# Mutations in a minibinder against a cold-shock protein

This site on a cold-shock protein from Alphaproteobacteria mixes exposed aromatic rings with charged side chains and polar loops. A binder must cover such a surface while paying for the water it strips from the polar groups. Every structure and outcome described here was computed, and none was measured.

Target sequence: MSYNGIDDEPGDLREIEGVVKWFNTVKGFGFVTPSDGSNDAFLHLSVLRDAGYSTLQPGVTISCMVSSRSKGLQVTRILQVDESTAEPAPQPSSRNASQVAEPVGPASDFVDATVKWFNADKGYGFVCQVDKERDVFIHMVTLRRSGVRELEAGQTVKVRIAEGPKGPQATEICT

Starting minibinder, 77 residues: SPMSDKELKKALTKSINDMVEYYLSDEGLKKEVKKMLLKDMKKLLKTGGKYAAKRMILLGASIVDIIYFMVEYVENQ

Co-folded model of the target and the binder:
């Protein structure tokens, strides 16, 4: 019997199609969401480089071999890459700080806040209030709905804040 | 009820450990990824982003989503 009670052997290898969820080049890894509804597949930079890529954008479609892990998958080899399905460069109308989630609670009146940072490439950022430790999440969609084109770190703004599923979130912004 | 910073650190450490054990097989890679993510966790705990992480954990966000948030937040500090 070749199995000896440890789970360090690779799982069954199979071919899947999936979409890049995200890839972080500094960390050298990311995740792929299989089209068949399986758990996410881990993607390491070494596997990506073996296929001739240094990174993949979110939304890129790949065909790959995966091995099963205890709860998820690990990409072992990339077979094909279709970059035509990549998510577009960050645009004001949509951003990937997840989808724009509806806040559950009522919005506040406008309060003063300072932009901590806003990453236009990622489509989100955070503002902070005087005397509060909780950063307030702000999505680019909120900027667009409010007629604001861009934010800079240190900029003073007014925001309405509501409790969202991931904590306090700006629902409106005024510069 | 609010989560303490000690409880957050424990939960994030568990998420990091679970991610490497659930998704990776190579022991060297597990150690490398764990080291990188523990460093990011230490940075997150010194910022206001810890409150967003507390909320995500309380609402049952997935390990992958928690790791993504932490890595991206710290990278943009």
């Amino acid at each position: 019997m070749s199995y000896n009670g440890i789970d360090d052997e690779p799982g069954d290898l199979r071919e899947i199609e999936g979409v890049v969820k995200w890839f972080n080049t500094v960390k050298g890894f990311g995740f792929v969401t299989p089209s068949d509804g399986s758990n996410d597949a881990f993607l390491h930079l070494s596997v990506l480089r073996d296929a001739g890529y240094s990174t993949l954008q979110p939304g890129v479609t790949i065909s790959c071999m995966v091995s099963s892990r205890s709860k998820g998958l690990q990409v072992t080899r990339i077979l094909q890459v279709d970059e035509s399905t990549a998510e577009p460069a960050p645009q004001p109308s949509s951003r990937n700080a997840s989808q724009v989630a509806e806040p559950v609670g009522p919005a506040s009146d406008f309060v003063d806040a300072t932009v901590k940072w806003f990453n236009a490439d990622k489509g989100y950022g955070f503002v902070c209030q005087v005397d509060k430790e909780r950063d307030v999440f702000i999505h680019m969609v909120t900027l667009r709905r409010s007629g604001v084109r861009e934010l800079e770190a240190g900029q003073t703004v007014k925001v309405r804040i509501a409790e969202g599923p991931k904590g306090p979130q700006a629902t409106e912004i005024c510069t | 009820s609010p989560m303490s910073d000690k409880e957050l650190k424990k939960a994030l450490t568990k998420s990091i450990n679970d991610m490497v054990e659930y998704y990776l097989s190579d022991e060297g890679l597990k150690k490398e990824v764990k080291k990188m993510l523990l460093k990011d966790m230490k940075k997150l705990l010194k910022t206001g982003g810890k409150y967003a992480a507390k909320r995500m954990i309380l609402l049952g966000a997935s390990i992958v989503d928690i790791i993504y948030f932490m890595v991206e937040y710290v990278e943009n500090q």

Each step mutated the best design so far, the incumbent, and was judged against it.

## Step 1: Asp65Ser

Asp65, in binder helix 4, formed a salt bridge with target Lys21. The serine variant was a far poorer predicted binder and was dropped. It could not be placed reliably on the target, perhaps because serine alone could not make up for the lost charge pair.

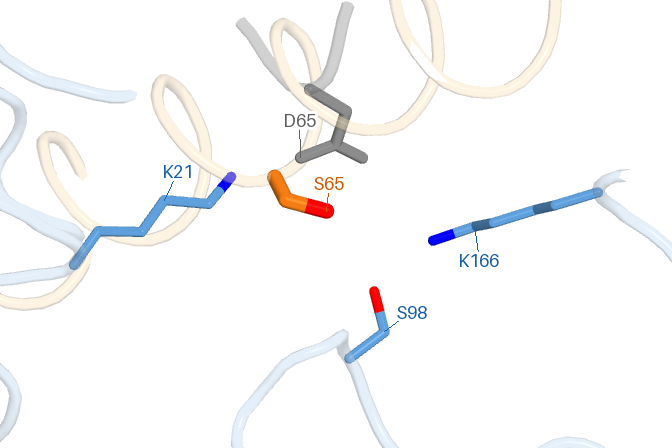
Asp65Ser overlaid on the earlier pose near target Lys21, Ser98 and Lys166, with the old side chain gray, the new one orange and target residues blue. Dashes in these pictures mark polar contacts in a single prediction; a bond that most other predictions lack is treated as absent in the text.

## Step 2: Leu24Lys, Leu59Gln, Val64Ala

Binder Leu24, in a loop, touched target Phe42; Leu59 in helix 3 met target Pro165; and Val64 in helix 4 lay against target Lys21 and Phe31. Predicted binding was much weaker, and the starting design stayed. No dependable pose emerged. Lost nonpolar contact may have mattered, but no single mutation could be blamed.

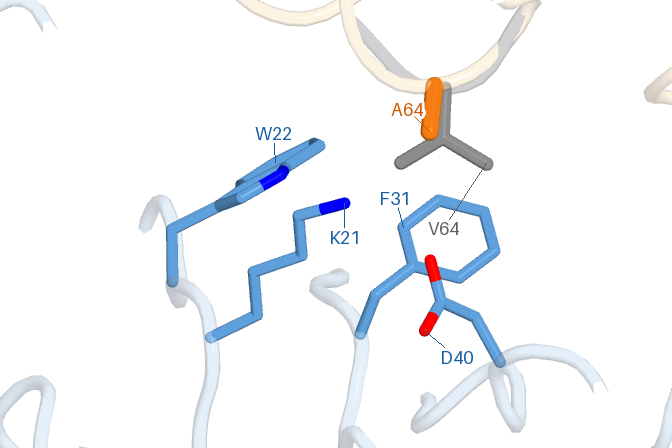
Val64Ala overlaid on the earlier pose, with target Lys21, Trp22, Phe31 and Asp40.

## Step 3: Tyr22Leu, Phe69Trp, Glu72Leu

Tyr22 in binder helix 1 rested on target Lys71. In helix 4, Phe69 met target Phe126, while Glu72 hydrogen-bonded to target Asn24 and touched Lys122. This variant, a poorer predicted binder, was set aside. Leu22 kept its contact and added a backbone hydrogen bond to target Gly72. Trp69 and Leu72 found no lasting partners, which suggested that the cost lay in helix 4.

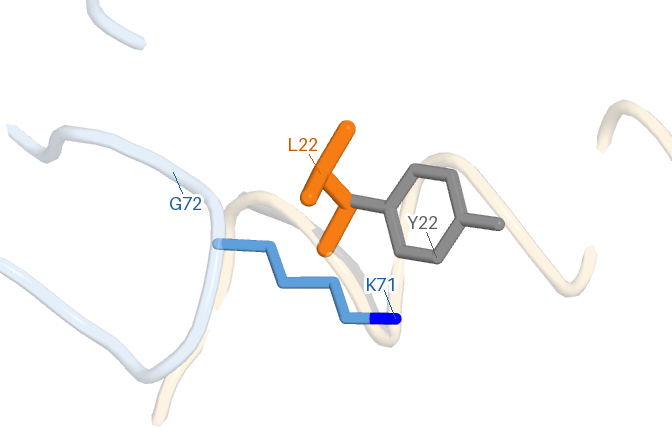
Tyr22Leu with target Lys71 and Gly72, the old binder overlaid on the new pose.

## Step 4: Tyr23Asp, Tyr51Leu, Val71Ile

Binder Tyr23 (helix 1) covered target Phe31, Phe42 and Gly72; Tyr51 (helix 3) hydrogen-bonded to target Glu133 and touched Arg134; Val71 (helix 4) met target Asn24 and Lys27. The variant was predicted to bind more weakly and was not kept. Asp23 only grazed the target and Leu51 disengaged, which probably outweighed the added reach of Ile71 to target Trp22 and Phe29.

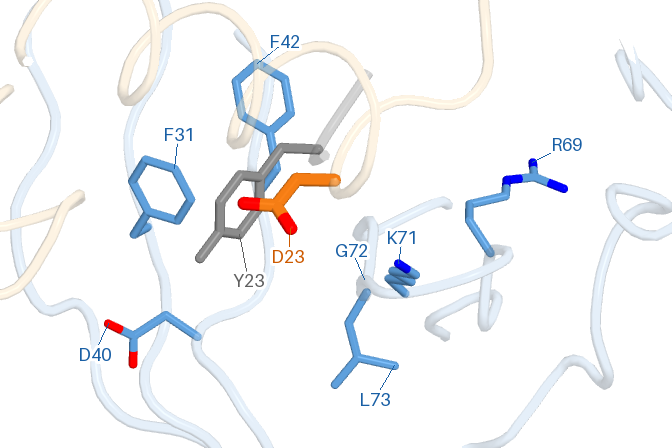
Tyr23Asp amid target residues including Phe31, Phe42 and Gly72.

## Step 5: Ala52Tyr, Leu59Asn

In binder helix 3, Ala52 scarcely reached target Lys166, and Leu59 lay against target Pro165. The pair gave a better predicted binder, which became the incumbent. Tyr52 settled against target Phe126, Phe137 and Lys166, and Asn59 hydrogen-bonded to the Pro165 backbone. The backbone of binder Gly49 also gained a bond to target Asp135. Covering more aromatic surface plausibly helped, although neither mutation was tested alone.

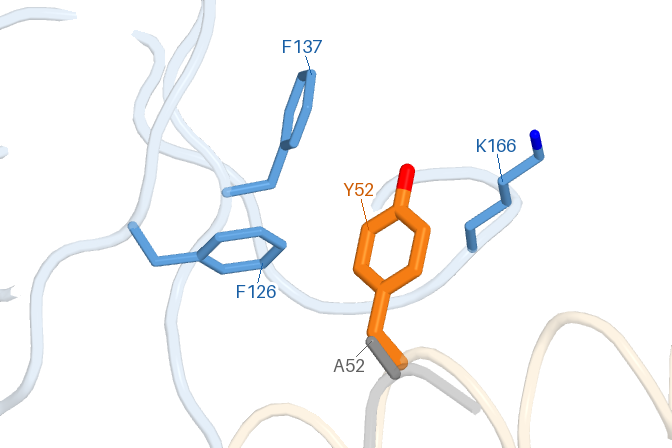
Ala52Tyr with target Phe126, Phe137 and Lys166.

## Step 6: Asn59Ser, Val64Ser, Asp65Thr

Binder Asn59 bonded to the backbone of target Pro165, Val64 touched target Lys21 and Phe31, and Asp65 paired with that lysine. Predicted to bind more tightly, the triple mutant took over as incumbent. Ser59 only brushed Pro165, but Ser64 hydrogen-bonded to target Lys21 and Asp40 and, through its backbone, Trp22, while still touching Phe31. Thr65 also bonded to Lys21. This network may have compensated for the salt bridge as Asp65Ser alone had not.

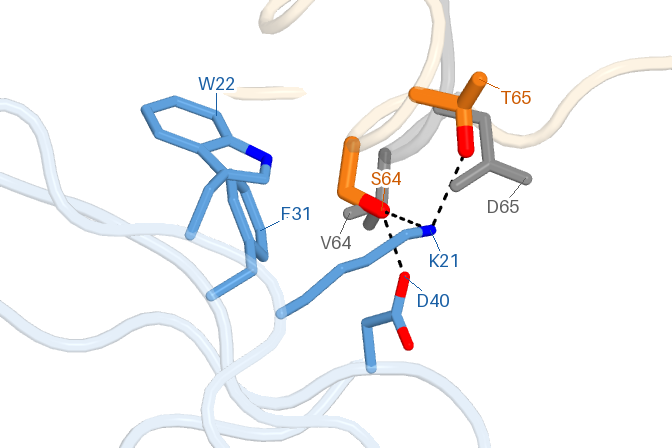
Val64Ser and Asp65Thr with target Lys21, Trp22, Phe31 and Asp40.

## Step 7: Leu37Thr, Ser59Ile

Leu37 in binder helix 2 sat against target Phe29, while Ser59 hardly met target Pro165. The result was a much poorer predicted binder and was discarded. It had no trustworthy pose. The shorter, more polar threonine may have covered the ring badly, though Ile59 could also have contributed.

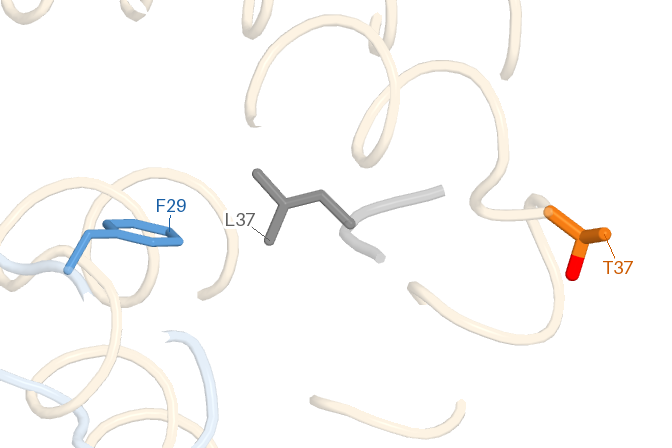
Leu37Thr overlaid on the earlier pose, with target Phe29.

## Step 8: Glu32Tyr

Glu32 in binder helix 2 had no persistent contact with the target. With tyrosine there, the design was predicted to bind far more weakly, and the incumbent stood. No reliable complex was obtained, and the contacts did not explain the loss.

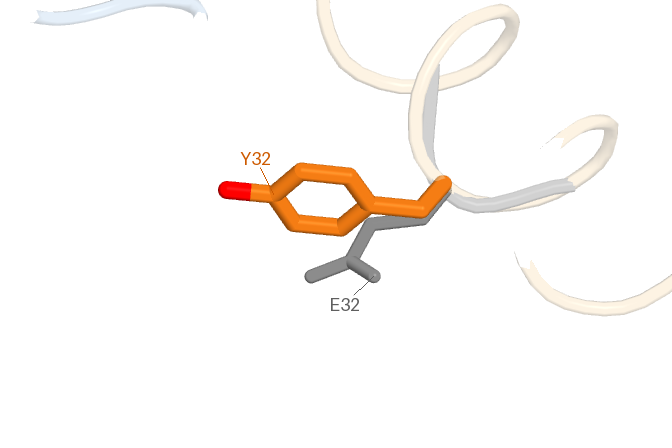
Glu32Tyr, with no target residue near enough to draw.

## Step 9: Tyr22Trp, Asp40Trp, Met56Trp

Binder Tyr22 leaned on target Lys71, the binder's Asp40 (helix 2) formed a salt bridge with target Lys27, and Met56 (helix 3) grazed target Lys166. The three tryptophans made a far poorer predicted binder and were not retained. Its placement was uncertain; added bulk and the lost charge pair were both possible causes.

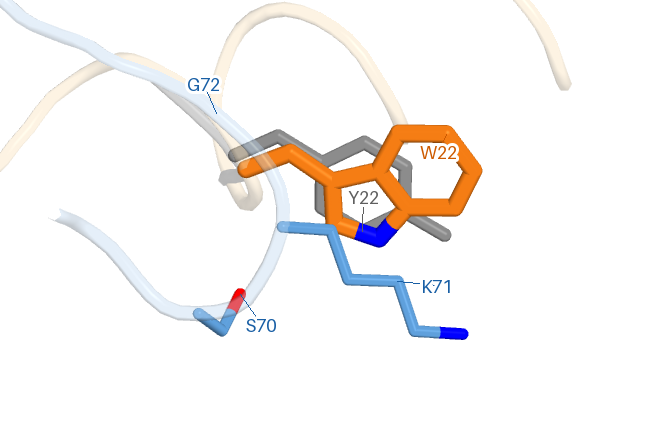
Tyr22Trp with target Ser70, Lys71 and Gly72.

## Step 10: Gly48Pro

Since step 6, Gly48 in binder helix 3 had shared a backbone-to-backbone hydrogen bond with target Asp135. Predicted binding weakened sharply, so glycine stayed. The variant lacked a credible pose. Proline has no amide hydrogen and restricts the backbone, and either property could have disrupted this close approach.

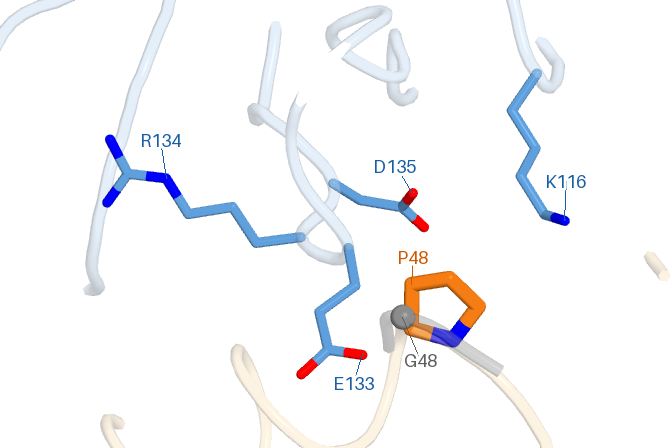
Gly48Pro with target Lys116, Glu133, Arg134 and Asp135.

## Step 11: Leu24Tyr, Val33Arg, Tyr73Asp

Binder Leu24 touched target Phe42, and Val33 (helix 2) touched target Phe29. Tyr73 (helix 4) lay against target Trp117 and Phe126 and hydrogen-bonded to Lys116 and Asp135. A much poorer predicted binder resulted, leaving the incumbent in place. In a shifted pose, Tyr24 still met Phe42 and Arg33 bonded to target His44, but Asp73 lost contact, as did binder Gly48 and Gly49 with Asp135. Exchanging a ring for a carboxylate beside a target aspartate probably contributed.

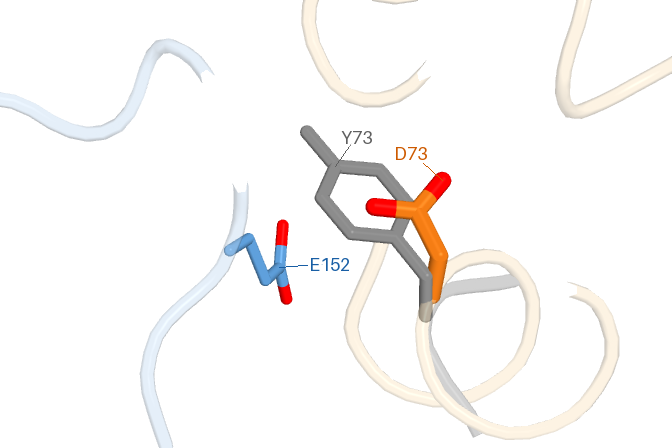
Tyr73Asp with target Glu152, the old binder overlaid on the new pose.

## Step 12: Tyr22Asp

Binder Tyr22 still rested on target Lys71. The aspartate variant was predicted to bind more tightly and became the incumbent. Asp22 kept that contact, hydrogen-bonded to target Ser70 and paired its backbone with that of target Gly72. The backbone of binder Ser25 also bonded to target Gln74. A short hydrogen-bond acceptor apparently suited this polar, basic loop.

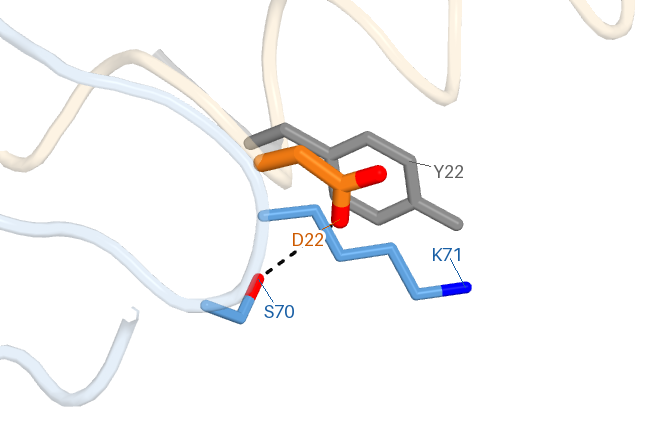
Tyr22Asp with target Ser70 and Lys71.

## Step 13: Tyr23Glu

The ring of binder Tyr23 covered target Phe31, Phe42 and Gly72. Glutamate gave a far poorer predicted binder and was rejected. No pose could be assigned with confidence. In keeping with step 4, a carboxylate seemed a poor partner for the two phenylalanines.

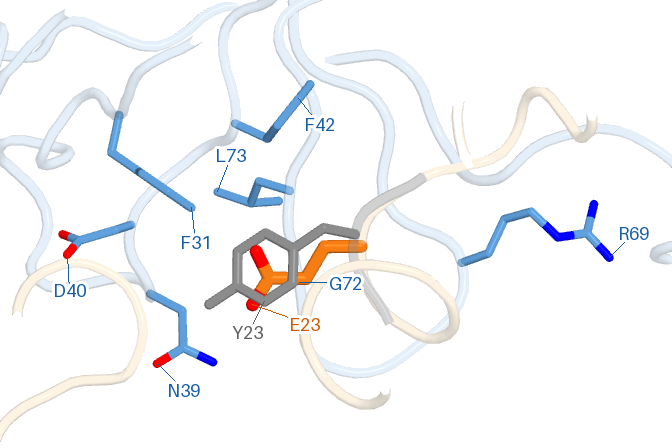
Tyr23Glu amid target residues including Phe31, Asp40, Phe42 and Gly72.

## Step 14: Gly48Asp, Ser59Asn

Binder Gly48 held its backbone bond to target Asp135, whereas Ser59 now had no stable partner. The double mutant was predicted to bind more weakly and was dropped. The pose moved, neither new residue engaged the target, and binder Gly49 also let go of Asp135. Crowding or charge repulsion at position 48 was a plausible cause, since Asn59 had been tolerated in step 5.

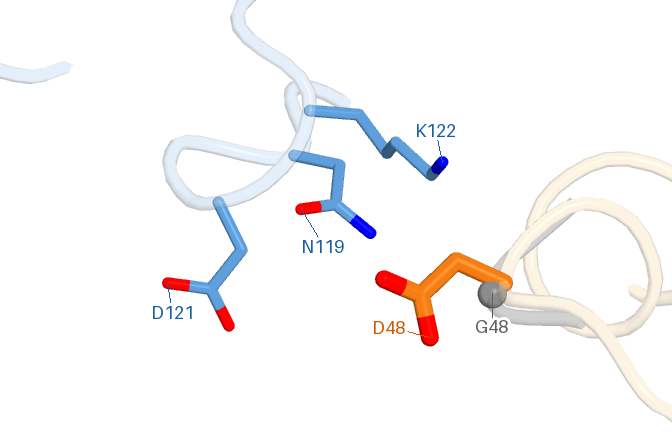
Gly48Asp with target Asn119, Asp121 and Lys122, the old binder overlaid on the new pose.

## Step 15: Asp22Leu

Binder Asp22 engaged target Ser70, Lys71 and Gly72. Leucine made the design a poorer predicted binder, so aspartate remained. Leu22 touched Lys71 but made neither hydrogen bond, supporting the inference that this loop rewarded polar bonding over packing alone.

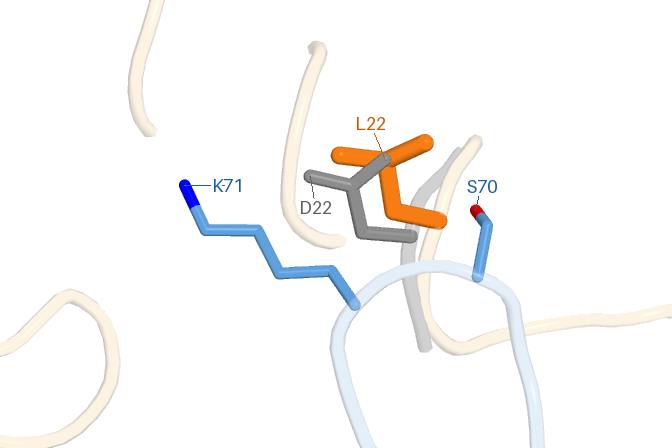
Asp22Leu with target Ser70 and Lys71.

## Step 16: Met19Arg, Glu21Asp

In binder helix 1, Met19 spanned target Phe29, Phe31 and Phe42, while Glu21 skimmed target Ser70. The variant was predicted to bind far more weakly and was discarded. Arg19 merely brushed target Lys71, and Asp21 target Arg69. Losing methionine from the aromatic cluster was the likelier cause, though it was not isolated.

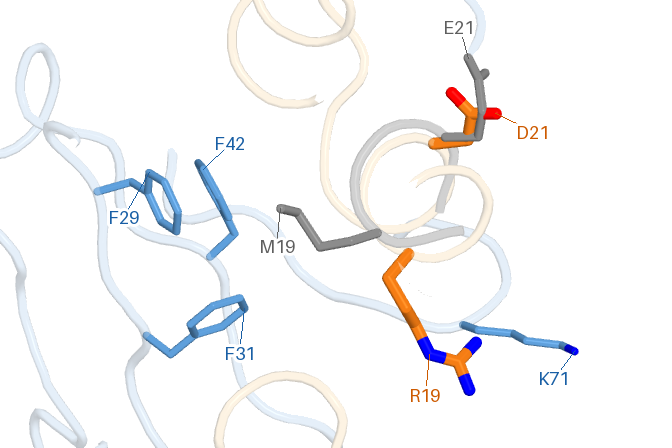
Met19Arg and Glu21Asp with target Phe29, Phe31, Phe42 and Lys71.

## The final design: Tyr22Asp, Ala52Tyr, Leu59Ser, Val64Ser, Asp65Thr

The incumbent from step 12 was the best overall, a far better predicted binder than the starting design, with a confidently modelled interface.

Final sequence: SPMSDKELKKALTKSINDMVEDYLSDEGLKKEVKKMLLKDMKKLLKTGGKYYAKRMILSGASISTIIYFMVEYVENQ

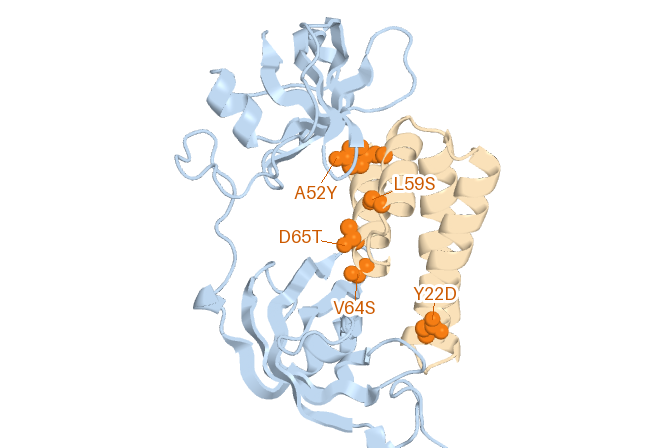
The final complex, with the target pale blue, the binder pale orange and side chains that differ from the start as orange spheres.

## What the target wants

The predictions favored nonpolar cover for both aromatic patches. Binder Met19, Tyr23, Leu24, Val33 and Leu37 covered the target's Phe29, Phe31 and Phe42, while the rings of binder Tyr52, Phe69 and Tyr73 covered the target's Trp117, Phe126 and Phe137.

Around those patches they favored small residues that hydrogen-bond: binder Asp22 at the target's Ser70 loop, Ser64 together with Thr65 at target Lys21, and Gly48 and Gly49 at target Asp135.

They disfavored acidic residues at binder position 23, proline at 48, leucine in place of Asp22, serine alone at 65 and, for unclear reasons, tyrosine at 32. Combined mutations also argued, less directly, against charges at binder positions 19, 48 and 73, and against adding several tryptophans at once.